# Designing a minibinder against a probable phosphoglycerate mutase from *Pseudonocardia*

Target sequence: MPVSAVSAVSAVLVRHGESVWNAAGLLQGSTHAVGLTARGRAQARAVDLRALGTLGGPRDLRGVRILTSPQLRAVETAWILAERVGSPVEPCAELREQGHGGWEGRPAAVYAPLLAAAGPDWAPPGGETFRELWTRVRGIDLTGAVVVTHGETIRALLAPSPEEPPRRIPPNGAVLALGGPGVMSFG

Starting binder sequence: DEEEEERQFRRDLRKYERVVRRRAKRSIRDPERARRAAKRFIKVAADDMREQLEDQQRRRRAAAAAA

The two are predicted to dock like this:
């Protein structure tokens, strides 16, 4: 019996590996051209999809949809995963990170706590509010996909409302399950 | 300065193009399929980068007008 227990997991979320700006302690937001460090590439190679009771075992990993933010740090992570599973990778602009506007490139140690304390309707100049992020990710069909994206985007996908995001950003390379109807939680 | 933002946009897109083309060649055996995949990623990223730059500019102008 090949795969008799394939579960319809809504999606598997992967936070991109360590980027150059993660390592430098800088807020990234909507930046597109910041790529992975060597450590970030190693994290991507180490992603363990089996830890979540993955997409139906070894035979079902072929052809799994891999959706990725088009930002370079996510794309590099997604291509590394694709090399391992033999699947196509599709870009999805709605999976981009929360825009932080004029705060992009600033020290995360100073500015990330300020973002974390802000309510869902506040943004730095030129930035995106958490409510705007939350809303745009609700329109994405993630069914059955491995989704490579970003810390705030994952918080938005997991949040039952814009007012109730998980407190923490998952670490680089983290793998989490998502449920629905459009969003299904496993945890 | 919008001219500097445009130059930065072009530098960022060029870097993005280089990496995506390299990764497509490594992952896709058929060279023509690899080129088409890279072109698709670059197109989506370029459109998104342009939209995000313009949106940031609109938001800054709106914030300045409200002050």
């Amino acid at each position: 019996m090949p795969v008799s227990a394939v579960s319809a997991v809504s999606a598997v979320l992967v936070r991109h590996g360590e980027s150059v700006w993660n390592a430098a302690g800088l807020l990234q937001g909507s930046t597109h051209a910041v790529g992975l460090t060597a450590r970030g590439r190693a994290q991507a190679r180490a992603v363990d999809l089996r830890a979540l009771g993955t997409l139906g075992g070894p035979r079902d990993l072929r052809g799994v949809r891999i959706l990725t933010s088009p930002q370079l740090r996510a794309v590099e992570t997604a291509w590394i995963l694709a090399e391992r599973v033999g699947s196509p990778v599709e870009p999805c602009a709605e999976l981009r990170e929360q825009g932080h506007g004029g705060w992009e490139g600033r020290p995360a140690a100073v500015y990330a706590p300020l973002l974390a304390a802000a309510g869902p309707d506040w943004a730095p100049p030129g930035g995106e509010t958490f409510r705007e992020l939350w809303t745009r990710v609700r329109g994405i069909d993630l069914t059955g996909a491995v989704v490579v994206t970003h810390g705030e985007t994952i918080r938005a996908l997991l949040a039952p409302s814009p007012e109730e995001p998980p407190r923490r950003i998952p670490p680089n390379g983290a793998v989490l399950a998502l449920g629905g109807p459009g969003v299904m939680s496993f945890g | 300065d919008e001219e500097e933002e445009e130059r930065q946009f072009r530098r960022d897109l060029r870097k993005y193009e280089r990496v995506v083309r390299r990764r497509a060649k490594r992952s896709i055996r058929d060279p023509e399929r690899a080129r088409r995949a890279a072109k698709r990623f670059i197109k989506v990223a370029a459109d998104d980068m342009r939209e995000q730059l313009e949106d940031q500019q609109r938001r800054r102008r709106a914030a300045a007008a409200a002050a």

Every structure here is computed, and every statement about binding is inferred from those structures rather than measured.

## Round 1: Q to Y at position 56, A to E at position 63

Both positions lie in the binder's second helix. Q56 only grazes the target's S30, G101 and G126, and A63 makes no lasting contact.

The double mutant ranks better than the starting design and becomes the reference. Y56 rests against the target's G101 and G126, while E63 packs against P125 and hydrogen bonds to the G126 backbone. The binder's R60 also settles onto this loop, and its Q52 gains a hydrogen bond to target R96. Glycines leave the backbone accessible, which probably suits both a flat ring and a hydrogen-bonding group, but the round cannot divide the credit.

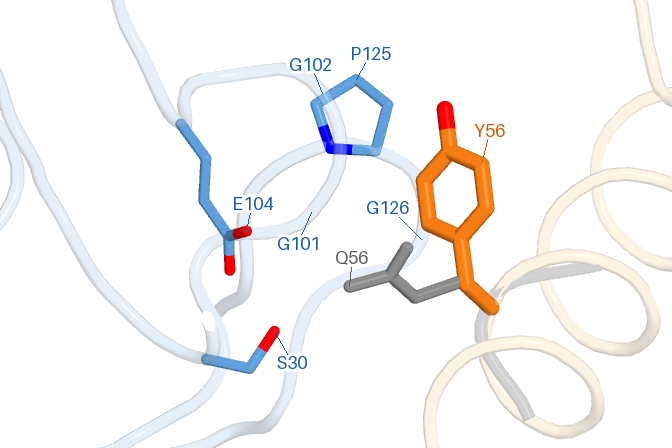
Q to Y at position 56 near target G101, P125 and G126, with the old side chain gray, the new one orange and the target's residues blue. Each close-up shows one of several predicted models, with close polar atoms joined by dashes; the text follows the consensus of the predictions, so the two can differ.

## Round 2: Y to R at position 16, E to Q at position 63

Y16, in the binder's first helix, lies against target L72 and hydrogen bonds to the P70 backbone. E63 holds the target's P125 and G126.

This variant ranks far worse, and the reference stands. No reliable binding arrangement emerges, so there are no new contacts to read. A flexible, charged arginine may be a poor substitute for a ring beside leucine, though the lost charge at position 63 could also matter.

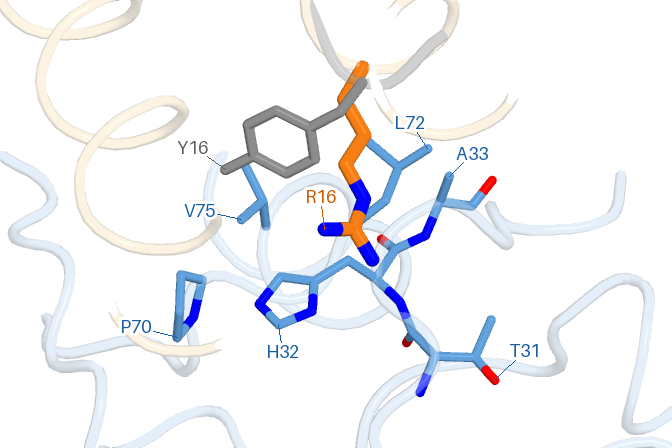
Y to R at position 16, overlaid on the reference pose near target H32, P70 and L72.

## Round 3: D to F at position 48, Q to E at position 52

In the second helix, D48 forms a salt bridge with target R96, hydrogen bonds to H32 and touches A93. Q52 also hydrogen bonds to R96.

The modelled interaction gets weaker, and neither mutation is kept. F48 packs against the target's H32 and R96, while E52 hydrogen bonds to H32. The new acid does not take over the salt bridge, so leaving R96 without its polar partners is a plausible cause.

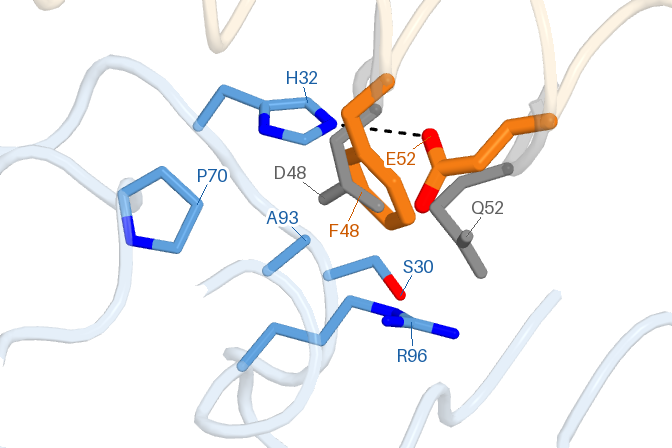
D to F at position 48 and Q to E at position 52, near target H32, A93 and R96.

## Round 4: Y to E at position 56

The binder's Y56 covers the target's G101 and G126.

The ranking hardly moves, and tyrosine stays. E56 finds no stable partner, while the binder's distant R23 shifts to form a salt bridge with target E83. Either that shift compensates or the ring contributes little, which would point to E63 as the more useful mutation in round 1.

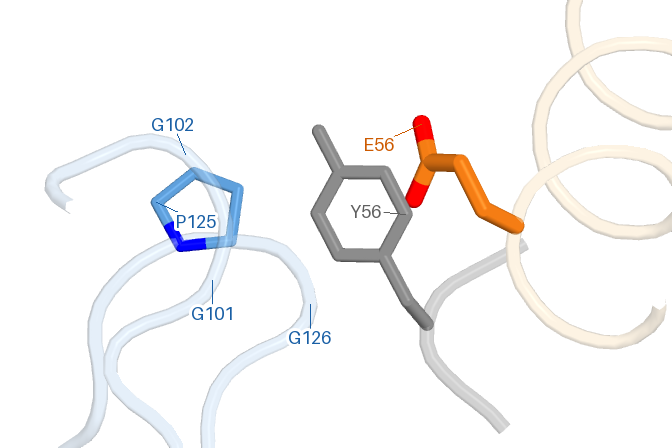
Y to E at position 56, near target G101 and G126.

## Round 5: V to Q at position 44

V44, in the second helix, sits against the target's P70 and P91.

Glutamine is predicted to diminish binding sharply and is rejected. The model cannot place this binder with confidence. A compact hydrocarbon suits proline rings, whereas a longer amide would probably crowd the site and bury polar atoms without partners.

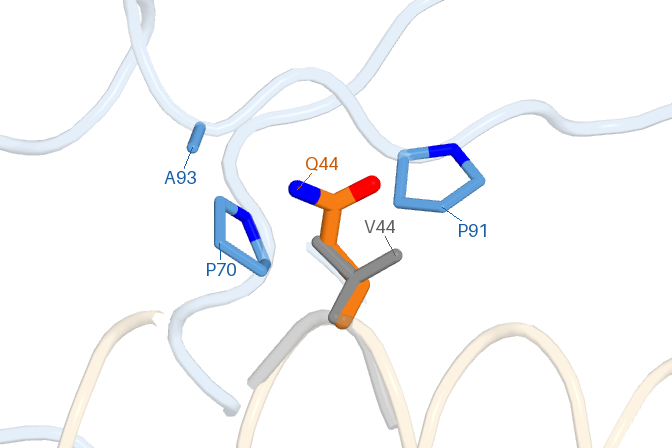
V to Q at position 44, near target P70, P91 and A93.

## Round 6: I to V at position 28, A to L at position 45

I28, in the loop between the binder's helices, touches target W79. A45, in the second helix, just brushes target H32 and P70.

The pair ranks worse and is dropped. V28 loses its hold on W79. L45 packs against H32 and P70, but the hydrogen bond from binder D48 to H32 disappears. Lost tryptophan packing, crowding near the histidine, or both could be responsible.

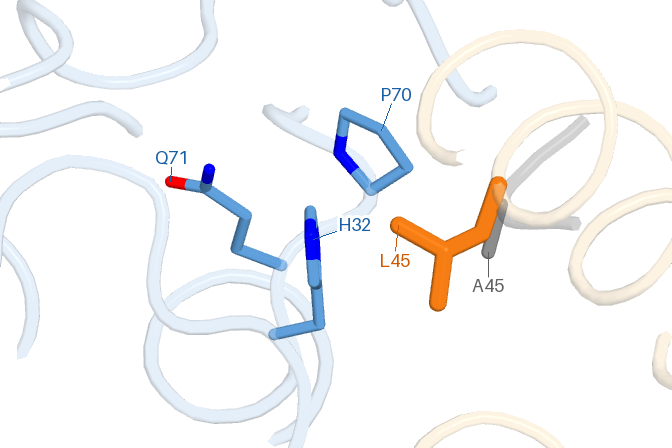
A to L at position 45, near target H32, P70 and Q71.

## Round 7: Q to W at position 52

The binder's Q52 lies against target R96 and hydrogen bonds to it.

Predicted binding stays about level, so the reference is unchanged. W52 instead contacts the target's S30, G99 and E128. There appears to be room for a large ring, whose packing may offset the lost bond. This tolerance makes D48 the likelier source of the loss in round 3, without proving it.

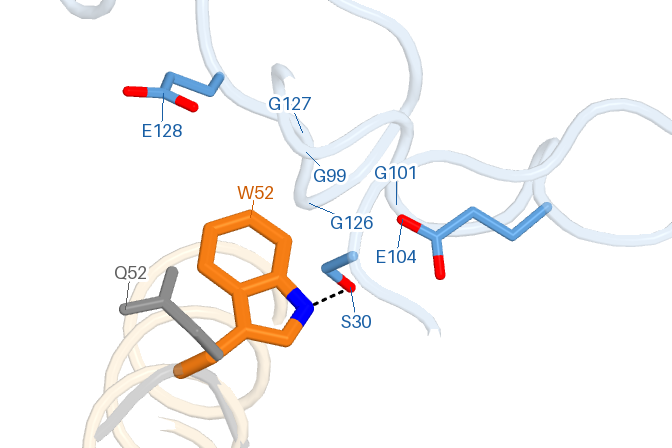
Q to W at position 52, near target S30, G99 and E128.

## Round 8: F to A at position 41

F41 projects from the second helix into a largely nonpolar target patch formed by T68, V75, W79, V89 and P91.

With alanine the design ranks worse, and F41 is retained. A41 scarcely reaches P91, and farther along the helix R60 loses its contacts with the target. The phenyl ring probably anchors the helix by filling space that a methyl group leaves empty.

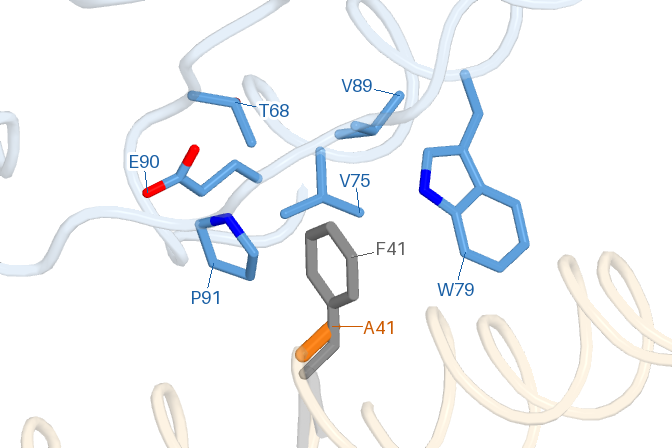
F to A at position 41, near target T68, V75, W79, V89 and P91.

## Round 9: K to P at position 15

K15, in the first helix, touches target A33 and hydrogen bonds to its backbone.

The variant ranks about the same and is not adopted. P15 keeps only a glancing contact with A33, suggesting that the lysine's bond is dispensable. Proline usually disturbs a helix, and the contacts do not explain why it is tolerated here.

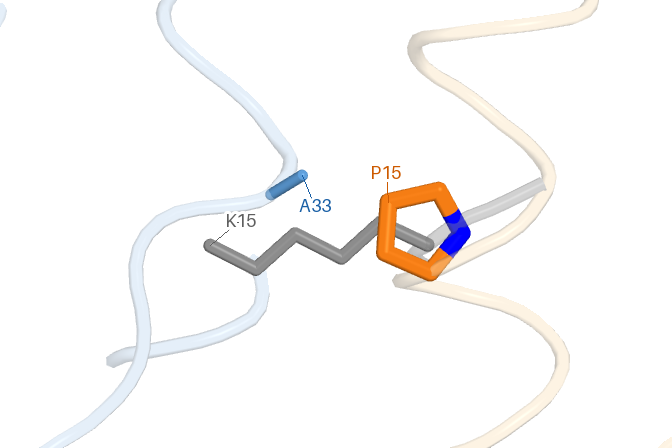
K to P at position 15, beside target A33.

## Round 10: Y to R at position 16, F to N at position 41

These mutations replace an aromatic residue in each binder helix: Y16 beside target P70 and L72, and F41 on the patch around V75 and W79.

The design ranks far below the reference and is discarded. No dependable pose is found. Polar side chains probably suit these nonpolar surfaces poorly. R16 appears both here and in round 2, which casts suspicion on it, although it has a companion mutation each time.

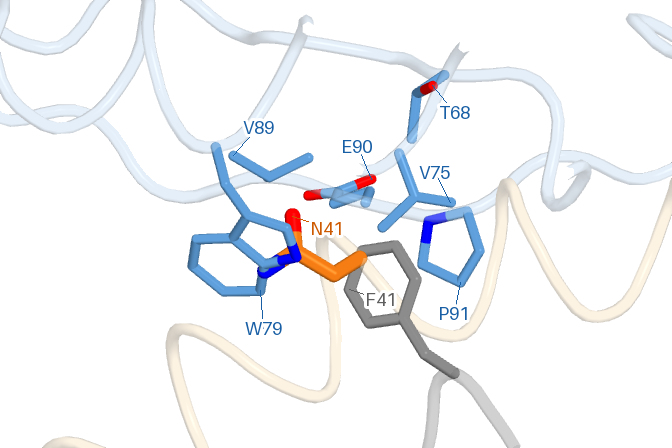
F to N at position 41, overlaid on the reference pose near target V75, W79 and P91.

## Round 11: R to T at position 60

R60, late in the second helix, leans on the target's P125 and G126.

The modelled interaction is essentially unchanged, and arginine remains. T60 makes only slight contact with G126, so the long side chain's packing seems to add little.

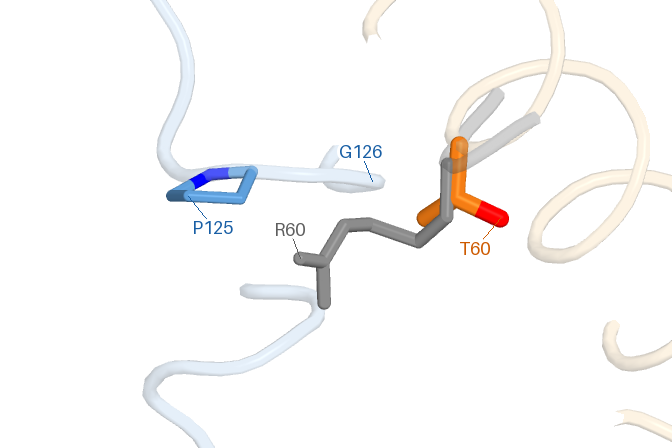
R to T at position 60, near target P125 and G126.

## Round 12: V to L at position 19

V19, in the first helix, packs against target L72.

Leucine is predicted to boost binding, and this design becomes the reference. L19 reaches target A33 as well as L72. The binder's V20 and R23 also close onto L72, and R23 gains a hydrogen bond to the backbone of target L36. The longer side chain probably fills a gap and seats the helix more snugly.

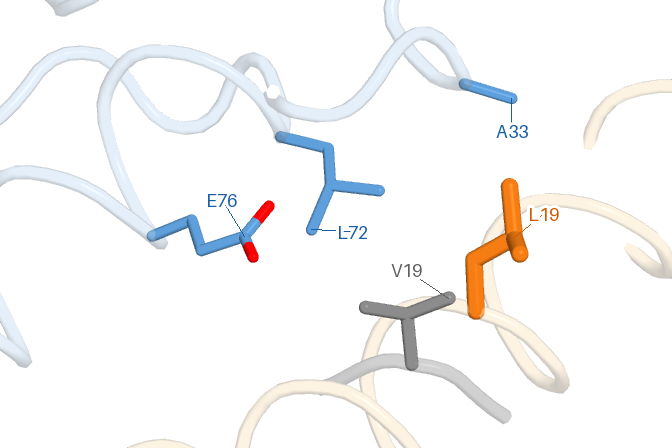
V to L at position 19, near target A33, L72 and E76.

## Round 13: A to Q at position 45

The binder's A45 sits just within reach of target H32 and P70.

The modelled interaction gets much weaker, so alanine stays. Q45 packs against P70, but binder D48 loses its hydrogen bond to H32, and R23 loses its bond to L36. Leucine at this position also came with loss of the H32 bond. Size is therefore a likely problem, since a lightly contacting residue can still have little room to grow.

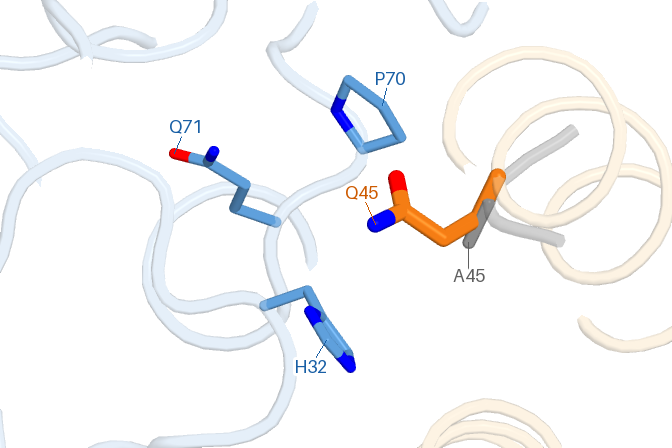
A to Q at position 45, near target H32, P70 and Q71.

## Round 14: R to M at positions 59 and 60

In the second helix, R59 forms a salt bridge with target E132 and hydrogen bonds to the G127 backbone. R60 rests on target P125 and G126.

The double mutant ranks worse and is set aside. M59 merely skims G126, M60 has no persistent contact, and binder E63 lets go of the loop. Methionine cannot reproduce arginine's charge or hydrogen bonding. Because threonine was tolerated at position 60, losing R59 is the more probable cause.

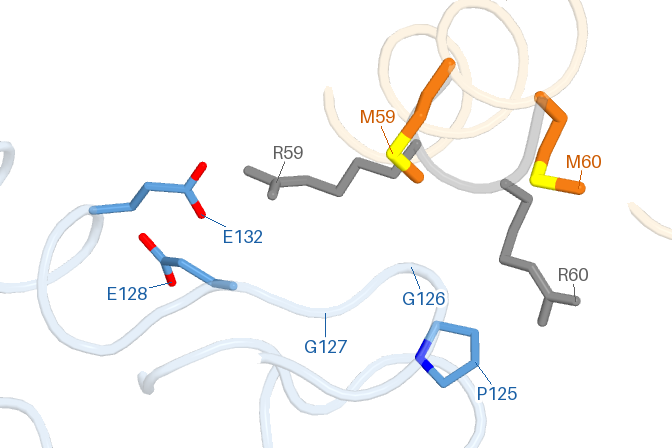
R to M at positions 59 and 60, near target P125, G126, G127 and E132.

## Round 15: Y to W at position 16

In the current reference, Y16 packs against target H32, A33 and L72 and hydrogen bonds to the P70 backbone.

Tryptophan is predicted to diminish binding and is not carried forward. W16 touches the same side chains but lacks the hydrogen bond, and binder V20 loses contact with target L72 and W79. The site appears to favor tyrosine's size and hydroxyl, consistent with the poor ranking of the arginine variants.

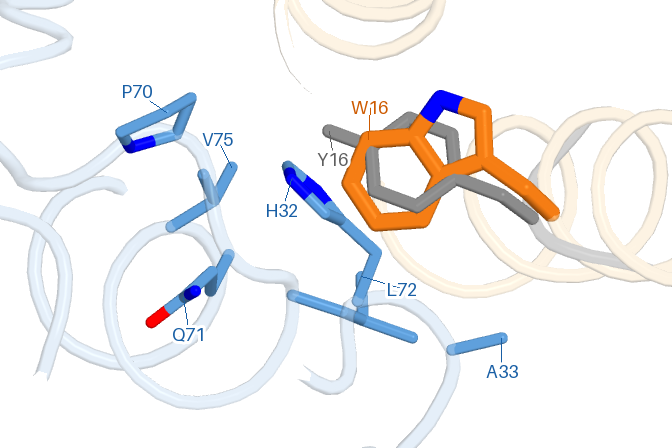
Y to W at position 16, near target H32, A33, P70 and L72.

## Round 16: R to L at position 26

R26, near the end of the first helix, lies against target R41, bringing like charges together.

The two designs rank about equally, and the reference stands. L26 still touches R41. Removing the repulsion brings no evident gain, perhaps because water already screens the charges.

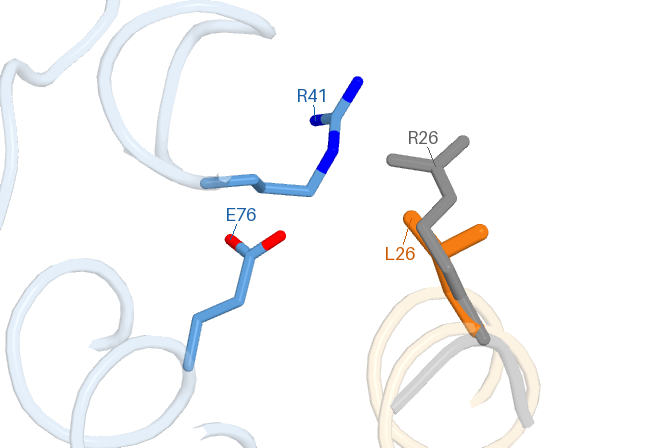
R to L at position 26, near target R41 and E76.

## The final design

The best design comes from round 12 and carries V to L at position 19, Q to Y at position 56 and A to E at position 63. It ranks far better than the start, and its interface is predicted with confidence.

Final binder sequence: DEEEEERQFRRDLRKYERLVRRRAKRSIRDPERARRAAKRFIKVAADDMREQLEDYQRRRRAEAAAA

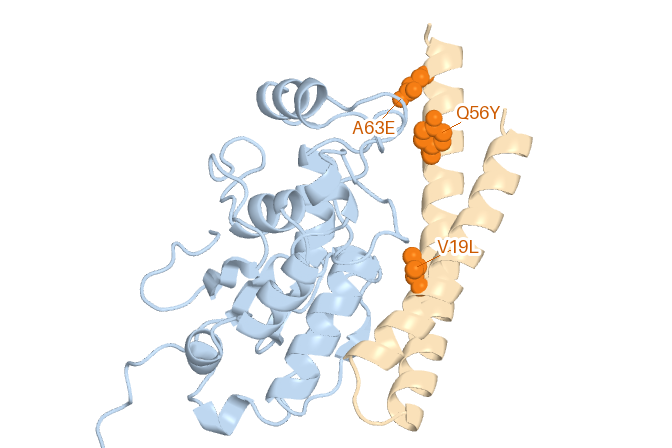
The final complex, with the target pale blue, the binder pale orange and the side chains that differ from the start as orange spheres.

## What the predictions favor against this target

The predictions favor a closely fitted nonpolar core. On the binder, this means tyrosine at position 16 to bond with the target's P70 backbone, leucine at 19 against A33 and L72, phenylalanine at 41 beside V75 and W79, and a compact hydrophobic residue at 44 against P91. Position 45 is best kept small.

Around that core, the favored binder residues are an acid at 48 for target H32 and R96, arginine at 59 for E132 and the G127 backbone, and glutamate at 63 for the G126 backbone. Their support is less direct, since each was changed only alongside another residue. Binder positions 15, 26, 52, 56 and 60 each tolerate a very different side chain with little predicted effect.

The changes to avoid are shrinking F41, putting polar side chains into the core, enlarging positions 16 or 45, and trading salt bridges for hydrophobic bulk.